Student: The target is a DUF4352 domain-containing protein from Halostella, possibly just one domain: MRRRRLLGALTAGVGAFGGCLDRARSDPGTATDDETSTDGTTDDDGAYAGVTVERAEATPEYVASNSPDSIGTYGERDEQYVIASVTADGTPAPPRAAFRLRIGDRSIPPTTEVGGMGERLWDYGDPYDSENGEGWVAFEVAKPLDAEGARLTWPGGGHELDEGAVERLSRPPTTFEVRGFDAPESMALDETVTAELTVANVGDADGTFVAAVNRTGPSIAYTPEARISLDVPAGETTTWVYESGPDDRYADPSDGSEGLQMIVRLRWRDGSLSREIAVETE

The starting design is an 88-residue minibinder: GKRQIAIVDLFSKGEPPEEVSVYLNEDGSVEVKGASAPATLKSAEVKDDILRLTVEYKGKTYKVKVPLGHSFFLSEDEVQKIPVKAGQ

Here is the predicted structure of the unmutated complex.
């Protein structure tokens, strides 16, 4: 049985995205049709066909579960990550351990650990599994990492990281300040609400601010909502907009009770804050 | 064993929210646990991939929802094990 996976990319300034988009699966019966048949000889040199890197990024932090229904940020200041979404529809599919991050003469194996309660990464879904032929593969490297190029490889193929990703790897750690998160004090149950986050880079290097957004209420369990990933040049300030619509909250007219509120919860490496939005009763 | 599948804030006017944890047992039954006092599960029902709970906590009754379609820990098969109507 195939489990559907949502692989979503959350852009800066979008907060209404309520989870990862599954990508409907590629044909599981797609073998390497261009494999050259040999005279009864099986090719088993470990080369793998049909591997595609759907997405790859260099990021200082990743977002993963920190409870059954909430997300947090992970990663040390002097480390960073290359994370890729991979599909493999050939037979056989490579094992996860066959992937490498190549930087110069170094060949870096995938990380086997994620700092959350589960193995899911926000925006990337489940880890790569050769039986399903899809998922994320991640690599932990030092920050900064001075490299002229970086390549995700497997036996029989590879994928070059773009210039932007390589440039991000070269960045030393920086320091961010959350300057504000402006939200209304109250809302109607059926209202779409917005809140504006303001982040400043107060360090000497360009950097990427990473944060996690969760919501509680009204009348609903914790709900993971967004990974924030904002490029903020040194000395500059950037904004991001949270949005919550009634469909995202599963709003129901029977939910009306005294004291209902929605709490929007922001957390990042150096802190957390929340905004309480009271639900108006009629 | 049993697994924690959700955390729910219970809101009361003029008071800080109280947390209740929701657990799924291996047999598909649902339990609740209050952070600072016992919680009583009065009813549990799955409808449209939402687990709807009625919880009694510190003398008050709360109706709360747990969406099951975005759980980090539950597969589609595991969601189907949760009874359509559960608890007493």
């Amino acid at each position: 049985m195939r489990r559907r996976r949502l692989l979503g990319a959350l852009t800066a300034g979008v907060g209404a995205f309520g989870g990862c988009l599954d990508r409907a699966r590629s044909d599981p019966g797609t073998a390497t049709d261009d494999e050259t048949s040999t005279d009864g000889t099986t090719d088993d040199d470990g080369a793998y066909a049909g591997v595609t890197v759907e997405r790859a990024e260099a990021t200082p932090e990743y977002v993963a579960s920190n409870s059954p229904d909430s997300i947090g940020t992970y990663g040390e200041r002097d480390e960073q990550y290359v994370i890729a979404s991979v599909t493999a529809d050939g037979t056989p599919a490579p094992p996860r351990a066959a992937f490498r991050l190549r930087i110069g003469d170094r060949s870096i194996p995938p990380t086997t650990e994620v700092g959350g309660m589960g193995e899911r990464l926000w925006d990337y879904g489940d880890p790569y599994d050769s039986e399903n032929g899809e998922g994320w593969v991640a690599f932990e490297v030092a920050k900064p990492l001075d490299a002229e190029g970086a390549r995700l490889t497997w036996p029989g193929g590879g994928h070059e990281l773009d210039e932007g990703a390589v440039e991000r790897l070269s960045r030393p750690p920086t320091t961010f300040e959350v300057r504000g998160f402006d939200a209304p004090e109250s809302m109607a149950l059926d209202e779409t609400v917005t809140a504006e986050l303001t982040v400043a880079n107060v360090g000497d290097a360009d950097g990427t601010f990473v944060a996690a957004v969760n919501r509680t209420g009204p009348s609903i369990a914790y709900t993971p909502e967004a990974r924030i990933s904002l490029d903020v040049p040194a000395g500059e300030t950037t904004t991001w907009v949270y949005e919550s619509g009634p469909d995202d909250r599963y709003a129901d007219p029977s939910d009306g009770s005294e004291g209902l509120q929605m709490i929007v919860r922001l957390r990042w490496r150096d802190g957390s804050l929340s905004r309480e939005i009271a639900v108006e009763t009629e | 064993g049993k697994r924690q599948i959700a955390i729910v804030d219970l809101f009361s006017k003029g008071e800080p929210p109280e947390e209740v944890s929701v657990y799924l047992n291996e047999d598909g039954s649902v339990e609740v646990k209050g952070a600072s006092a016992p919680a009583t599960l009065k009813s549990a029902e799955v409808k449209d991939d939402i687990l709807r709970l009625t919880v009694e906590y510190k003398g008050k009754t709360y109706k709360v929802k747990v969406p099951l379609g975005h759980s980090f820990f539950l597969s589609e098969d595991e969601v189907q094990k949760i009874p359509v109507k559960a608890g007493q």

Where do they meet?

Tutor: Every structure and binding outcome here is a computational prediction, not a measurement. Binder Ile7 and Lys65 pair backbone to backbone with the target stretch from Ser219 to Tyr222. Binder Asp9 and Phe11 reach target Arg265 and Ile263, respectively, while binder Phe72 and Phe73 cover a patch including target Pro68, Met117 and Trp122. Each design modifies the best so far, called the template.

Student: What does p.Phe73Leu do? That loop phenylalanine rests against target Ser67, Pro68 and Met117.

Tutor: Predicted affinity is about the same, so the template stays. Leucine keeps the Pro68 and Met117 contacts, suggesting that the ring is dispensable.

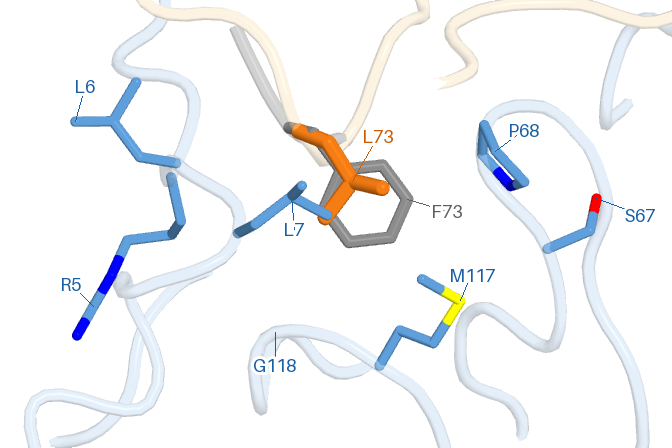
The p.Phe73Leu swap, with the old side chain gray, the new one orange, and target residues including Ser67, Pro68 and Met117 blue. In every panel, a dashed line is a polar contact in that particular model; some don't hold up in repeat predictions, and the text doesn't count them.

Student: And p.Ile7His? In strand 1, Ile7 hydrogen-bonds through its backbone to target Asp69 and Tyr222, and leans on that tyrosine.

Tutor: The modelled interface improves, and this becomes the template. Histidine preserves those contacts and adds a side-chain hydrogen bond to Asp69, which probably explains the gain. Elsewhere, binder Arg52, Val66 and His70 pick up contacts.

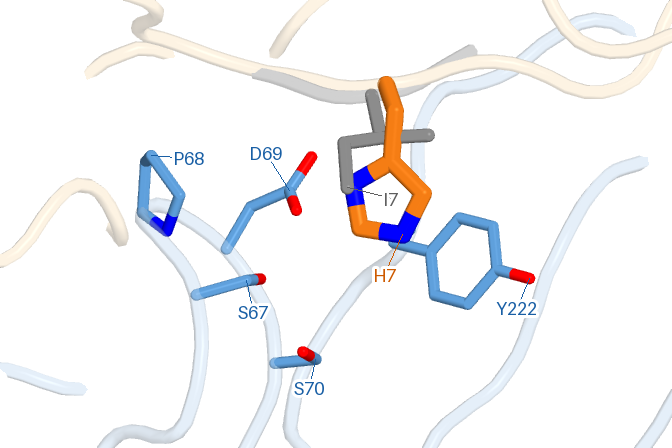
The p.Ile7His swap beside target Asp69 and Tyr222.

Student: What about p.Asp9Ala + p.Lys13Arg + p.Lys65Met + p.Pro67Met? The first three originals form salt bridges with target Arg265, Glu258 and Asp255, respectively; the proline touches target Ile220 and Tyr250.

Tutor: Predicted affinity is far lower. Both methionines lie against the target, but those salt bridges disappear. Lost charge pairing is a plausible cause, though no single swap can be blamed.

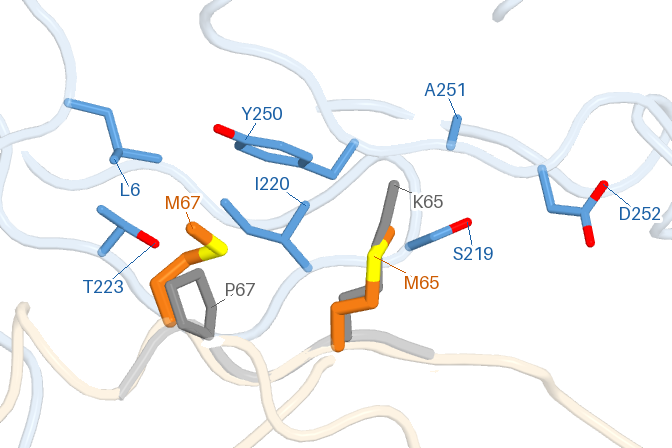
The p.Lys65Met + p.Pro67Met swaps near target Ser219, Ile220 and Tyr250.

Student: How does p.Glu19Asp fare? Glu19, in strand 2, only grazes target Tyr222.

Tutor: It underperforms in silico. The shorter aspartate has no lasting target contact, and binder Lys65 and His70 lose some packing. These changes do not clearly explain the drop.

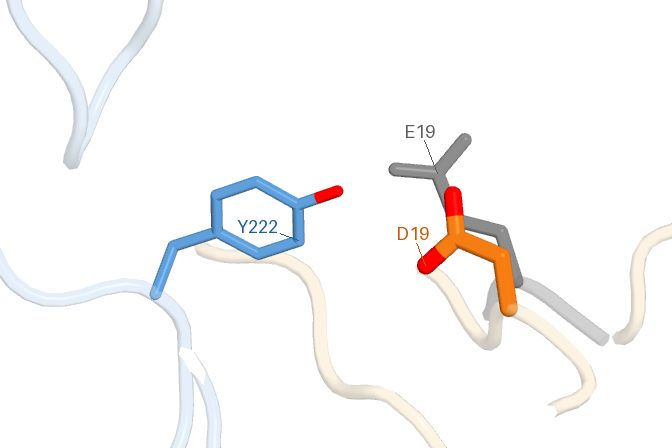
The p.Glu19Asp swap with target Tyr222.

Student: And p.Val8Ser, where the strand 1 valine sits against target Ala221?

Tutor: Predicted affinity hardly moves, and valine stays. Serine still meets Ala221, although the binder shifts, so this contact may not need a hydrophobic side chain.

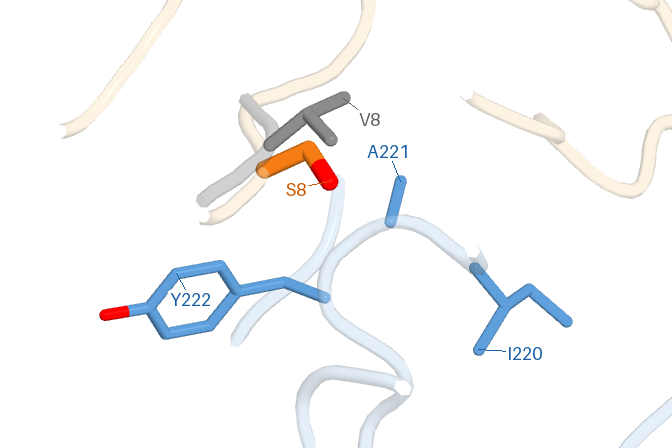
The p.Val8Ser swap beside target Ile220, Ala221 and Tyr222.

Student: What happens with p.Phe73Val? In the template, Phe73 touches target Pro68 and Met117.

Tutor: This is expected to enhance affinity, and Val73 joins His7 in the template. Valine holds both contacts, while binder Phe72 gains packing against target Pro68, Asp69 and Met117. A compact neighbor may let that ring settle in, although leucine shows no such benefit on the starting template.

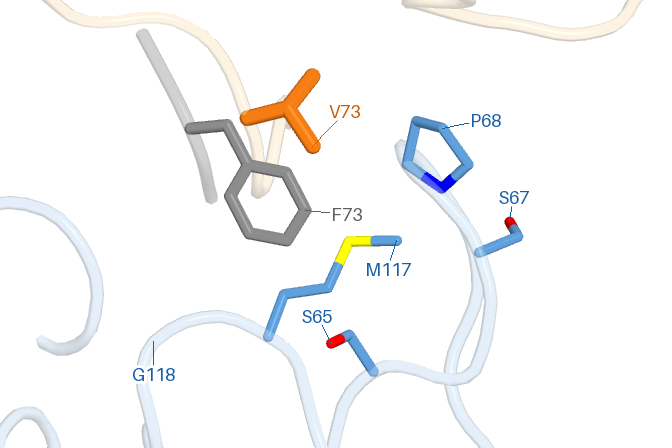
The p.Phe73Val swap near target Pro68 and Met117.

Student: Consider p.Asp9Asn + p.Phe11Pro + p.Arg52Ser + p.Thr61Val. Asp9 bonds to target Thr216 and Arg265, and Phe11 lies against target Gly217, Gln261 and Ile263. Arg52 and Thr61 merely brush target Asp252 and Glu258, respectively.

Tutor: The modelled interface deteriorates. Asn9 hydrogen-bonds to target Tyr222 and Arg265 but cannot form a salt bridge. Pro11 scarcely reaches the target, Ser52 and Val61 make no stable contact, and the binder shifts. Losing the charge and the ring probably matters, but the effects are not separated.

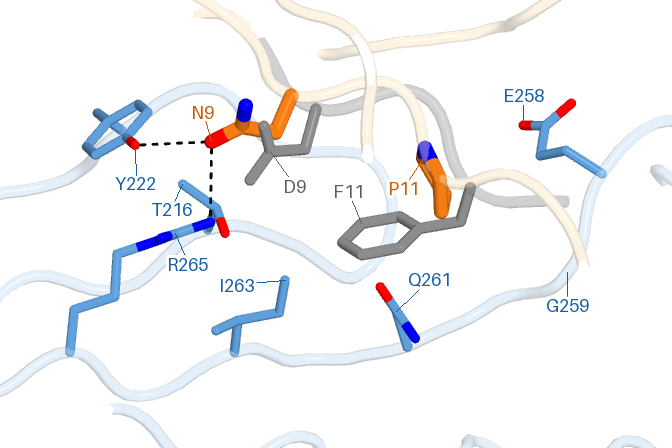
The p.Asp9Asn + p.Phe11Pro swaps with target Thr216, Tyr222, Ile263 and Arg265.

Student: What of p.Gln4Glu + p.Glu19Gln + p.Val66Met + p.Ser71Leu? Gln4 contacts target Pro68, which Ser71 skims; Glu19 grazes target Tyr222; Val66 rests on target Ala221.

Tutor: This design underperforms by a wide margin in silico. Glu4 keeps its contact and Gln19 hydrogen-bonds to Tyr222, but Met66 and Leu71 hardly engage the target. Binder Phe72 loses both its packing and a backbone hydrogen bond with Pro68. That may be the main cost, whichever swap causes it.

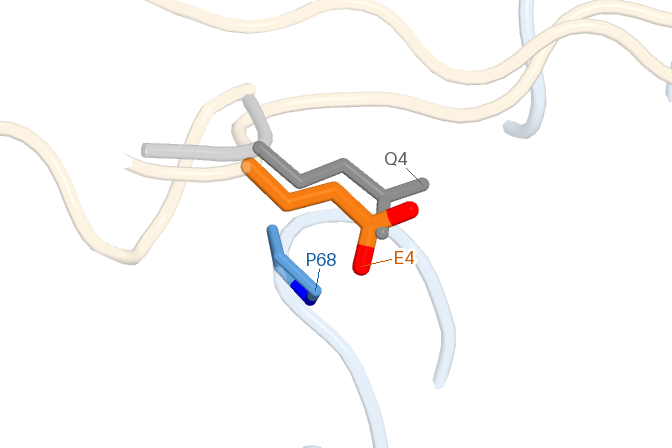
The p.Gln4Glu swap beside target Pro68.

Student: And p.Gln4Leu, at that same strand 1 contact with target Pro68?

Tutor: It ties with the template in silico and is not kept. Leucine also lies against Pro68, so the contact seems indifferent to the amide.

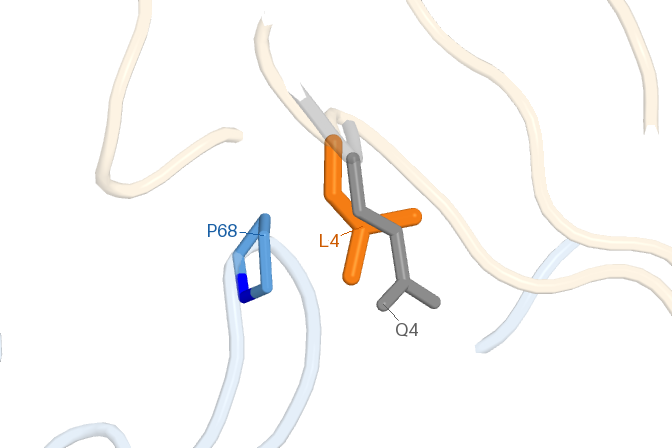
The p.Gln4Leu swap beside target Pro68.

Student: How about p.Phe11Leu? This loop ring covers target Gly217, Gln261 and Ile263.

Tutor: The swap is expected to reduce affinity. Leucine finds no steady partner, the binder shifts, and its Phe72 and Val73 leave target Met117. The site apparently needs the ring's reach and broad face, beyond simple hydrophobicity.

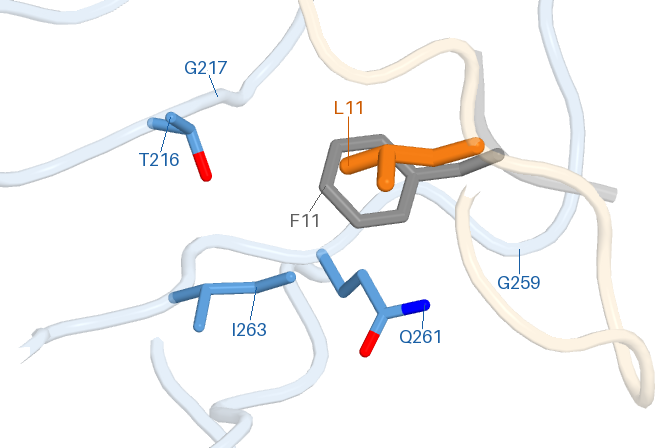
The p.Phe11Leu swap with target Gly217, Gln261 and Ile263.

Student: What comes of p.Gln4Leu + p.Ser71Val + p.Val73Asn + p.Leu74Ile? Gln4, Val73 and, faintly, Ser71 touch target Pro68. Val73 also meets target Met117, while Leu74 has no regular partner.

Tutor: Predicted affinity is higher, and all four enter the template. Their contacts stay much the same, while binder Phe11 gains target Leu260. The contacts offer little explanation, and no swap earns individual credit; p.Gln4Leu alone is neutral.

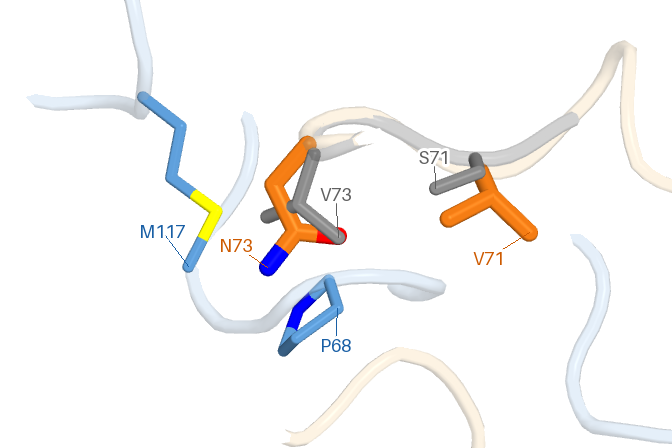
The p.Ser71Val + p.Val73Asn swaps near target Pro68 and Met117.

Student: And p.Gly69Asn? This loop glycine just brushes target Arg3.

Tutor: The modelled interface is about as good as before, so glycine stays. Asparagine skims target Arg2, Arg3, Arg4 and Tyr250, probably too lightly to matter.

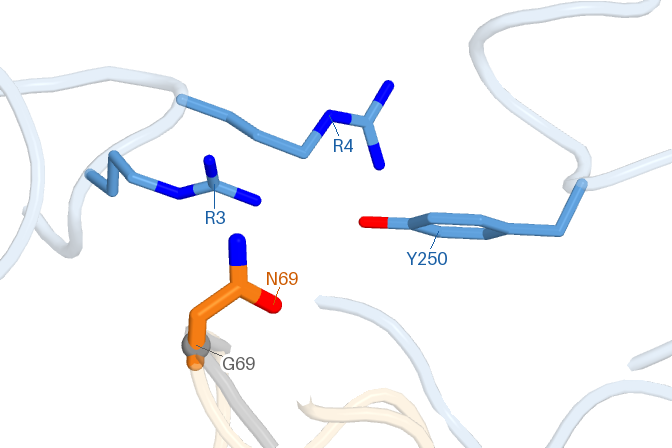
The p.Gly69Asn swap near target Arg3, Arg4 and Tyr250.

Student: What does p.Ile50Leu do to the strand 5 contact with target Tyr250?

Tutor: Predicted affinity holds level, and the template stands. Leucine meets the same tyrosine, suggesting that either similarly sized hydrophobic side chain serves.

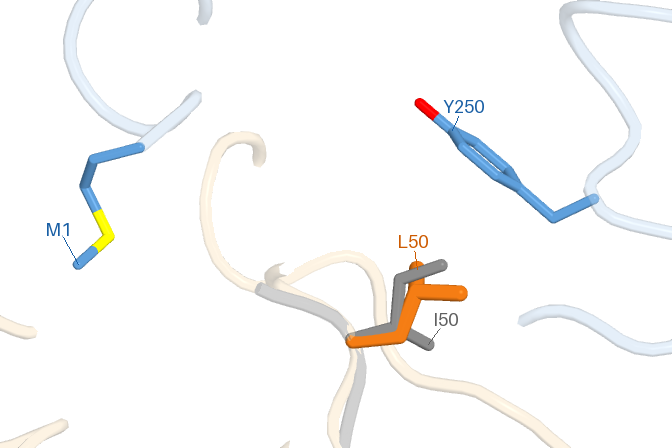
The p.Ile50Leu swap with target Met1 and Tyr250.

Student: And p.His7Pro? His7 hydrogen-bonds to target Asp69 and pairs with the backbone of target Tyr222.

Tutor: Predicted affinity falls sharply. The binder cannot be placed reliably, so there are no new contacts to interpret. Proline lacks a backbone amide hydrogen and fits strands poorly, which likely disrupts the pairing.

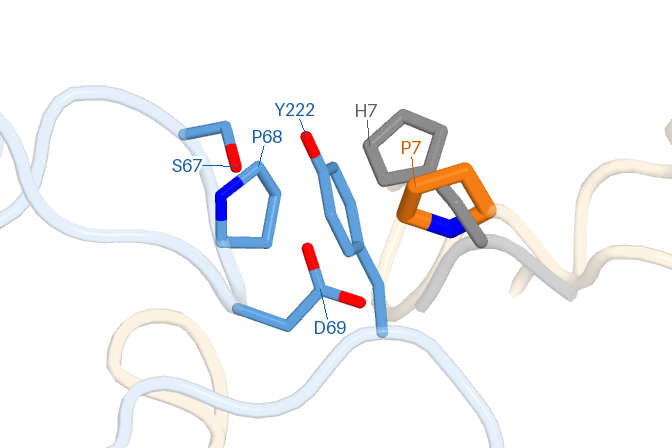
The p.His7Pro swap with target Asp69 and Tyr222.

Student: What about p.Lys13Pro? That loop lysine now only grazes target Glu258 and Gly259.

Tutor: It performs comparably in silico, so lysine remains. Proline nestles against both residues, and this loop position appears to tolerate its rigidity.

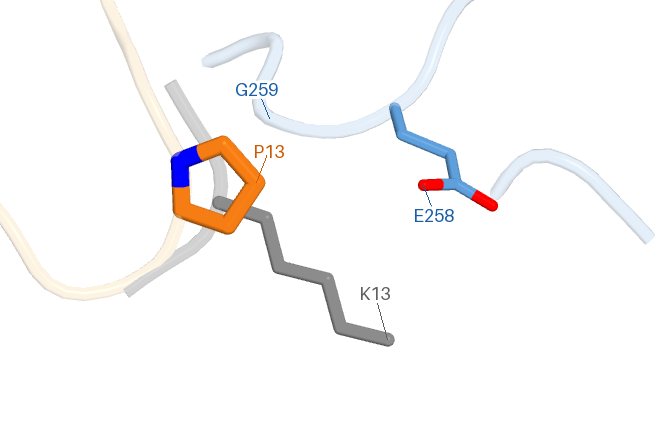
The p.Lys13Pro swap beside target Glu258 and Gly259.

Student: Which design is best overall?

Tutor: The one carrying p.Gln4Leu + p.Ile7His + p.Ser71Val + p.Phe73Asn + p.Leu74Ile. It far outperforms the start in silico, with a confidently predicted interface. Its sequence is: GKRLIAHVDLFSKGEPPEEVSVYLNEDGSVEVKGASAPATLKSAEVKDDILRLTVEYKGKTYKVKVPLGHVFNISEDEVQKIPVKAGQ

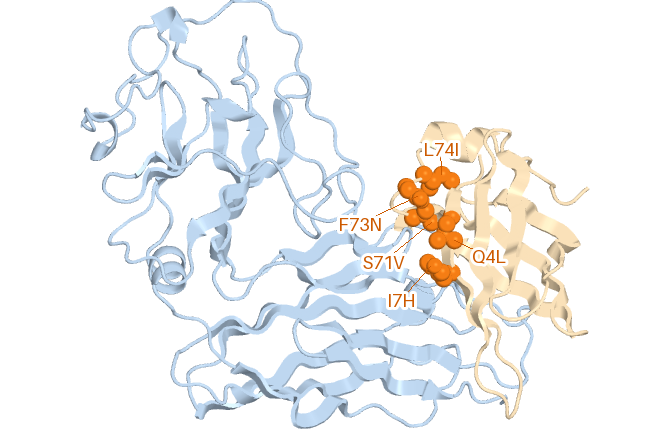
The final complex, with the target pale blue, the binder pale orange, and side chains that differ from the start as orange spheres.

Student: So what does this target want from a binder?

Tutor: The predictions favor backbone pairing from binder positions 7 and 65 to target Ser219, Ala221 and Tyr222, with histidine at 7 also bonding to target Asp69. They favor an aromatic ring at 11 against target Gly217 and Ile263. Binder Phe72, never swapped itself, spreads across the patch around target Pro68 and Trp122, and the best designs give it a compact neighbor at 73, valine or asparagine. Nonpolar binder residues at 50 and 67 cover target Tyr250.

An acid at binder position 9 and a lysine at 65 appear worth keeping for target Arg265 and Asp255, although that evidence comes from combined swaps. Binder positions 4, 8, 13 and 69 allow some variation. The predictions argue against proline at 7, leucine at 11, aspartate at 19, and stripping away the salt bridges together.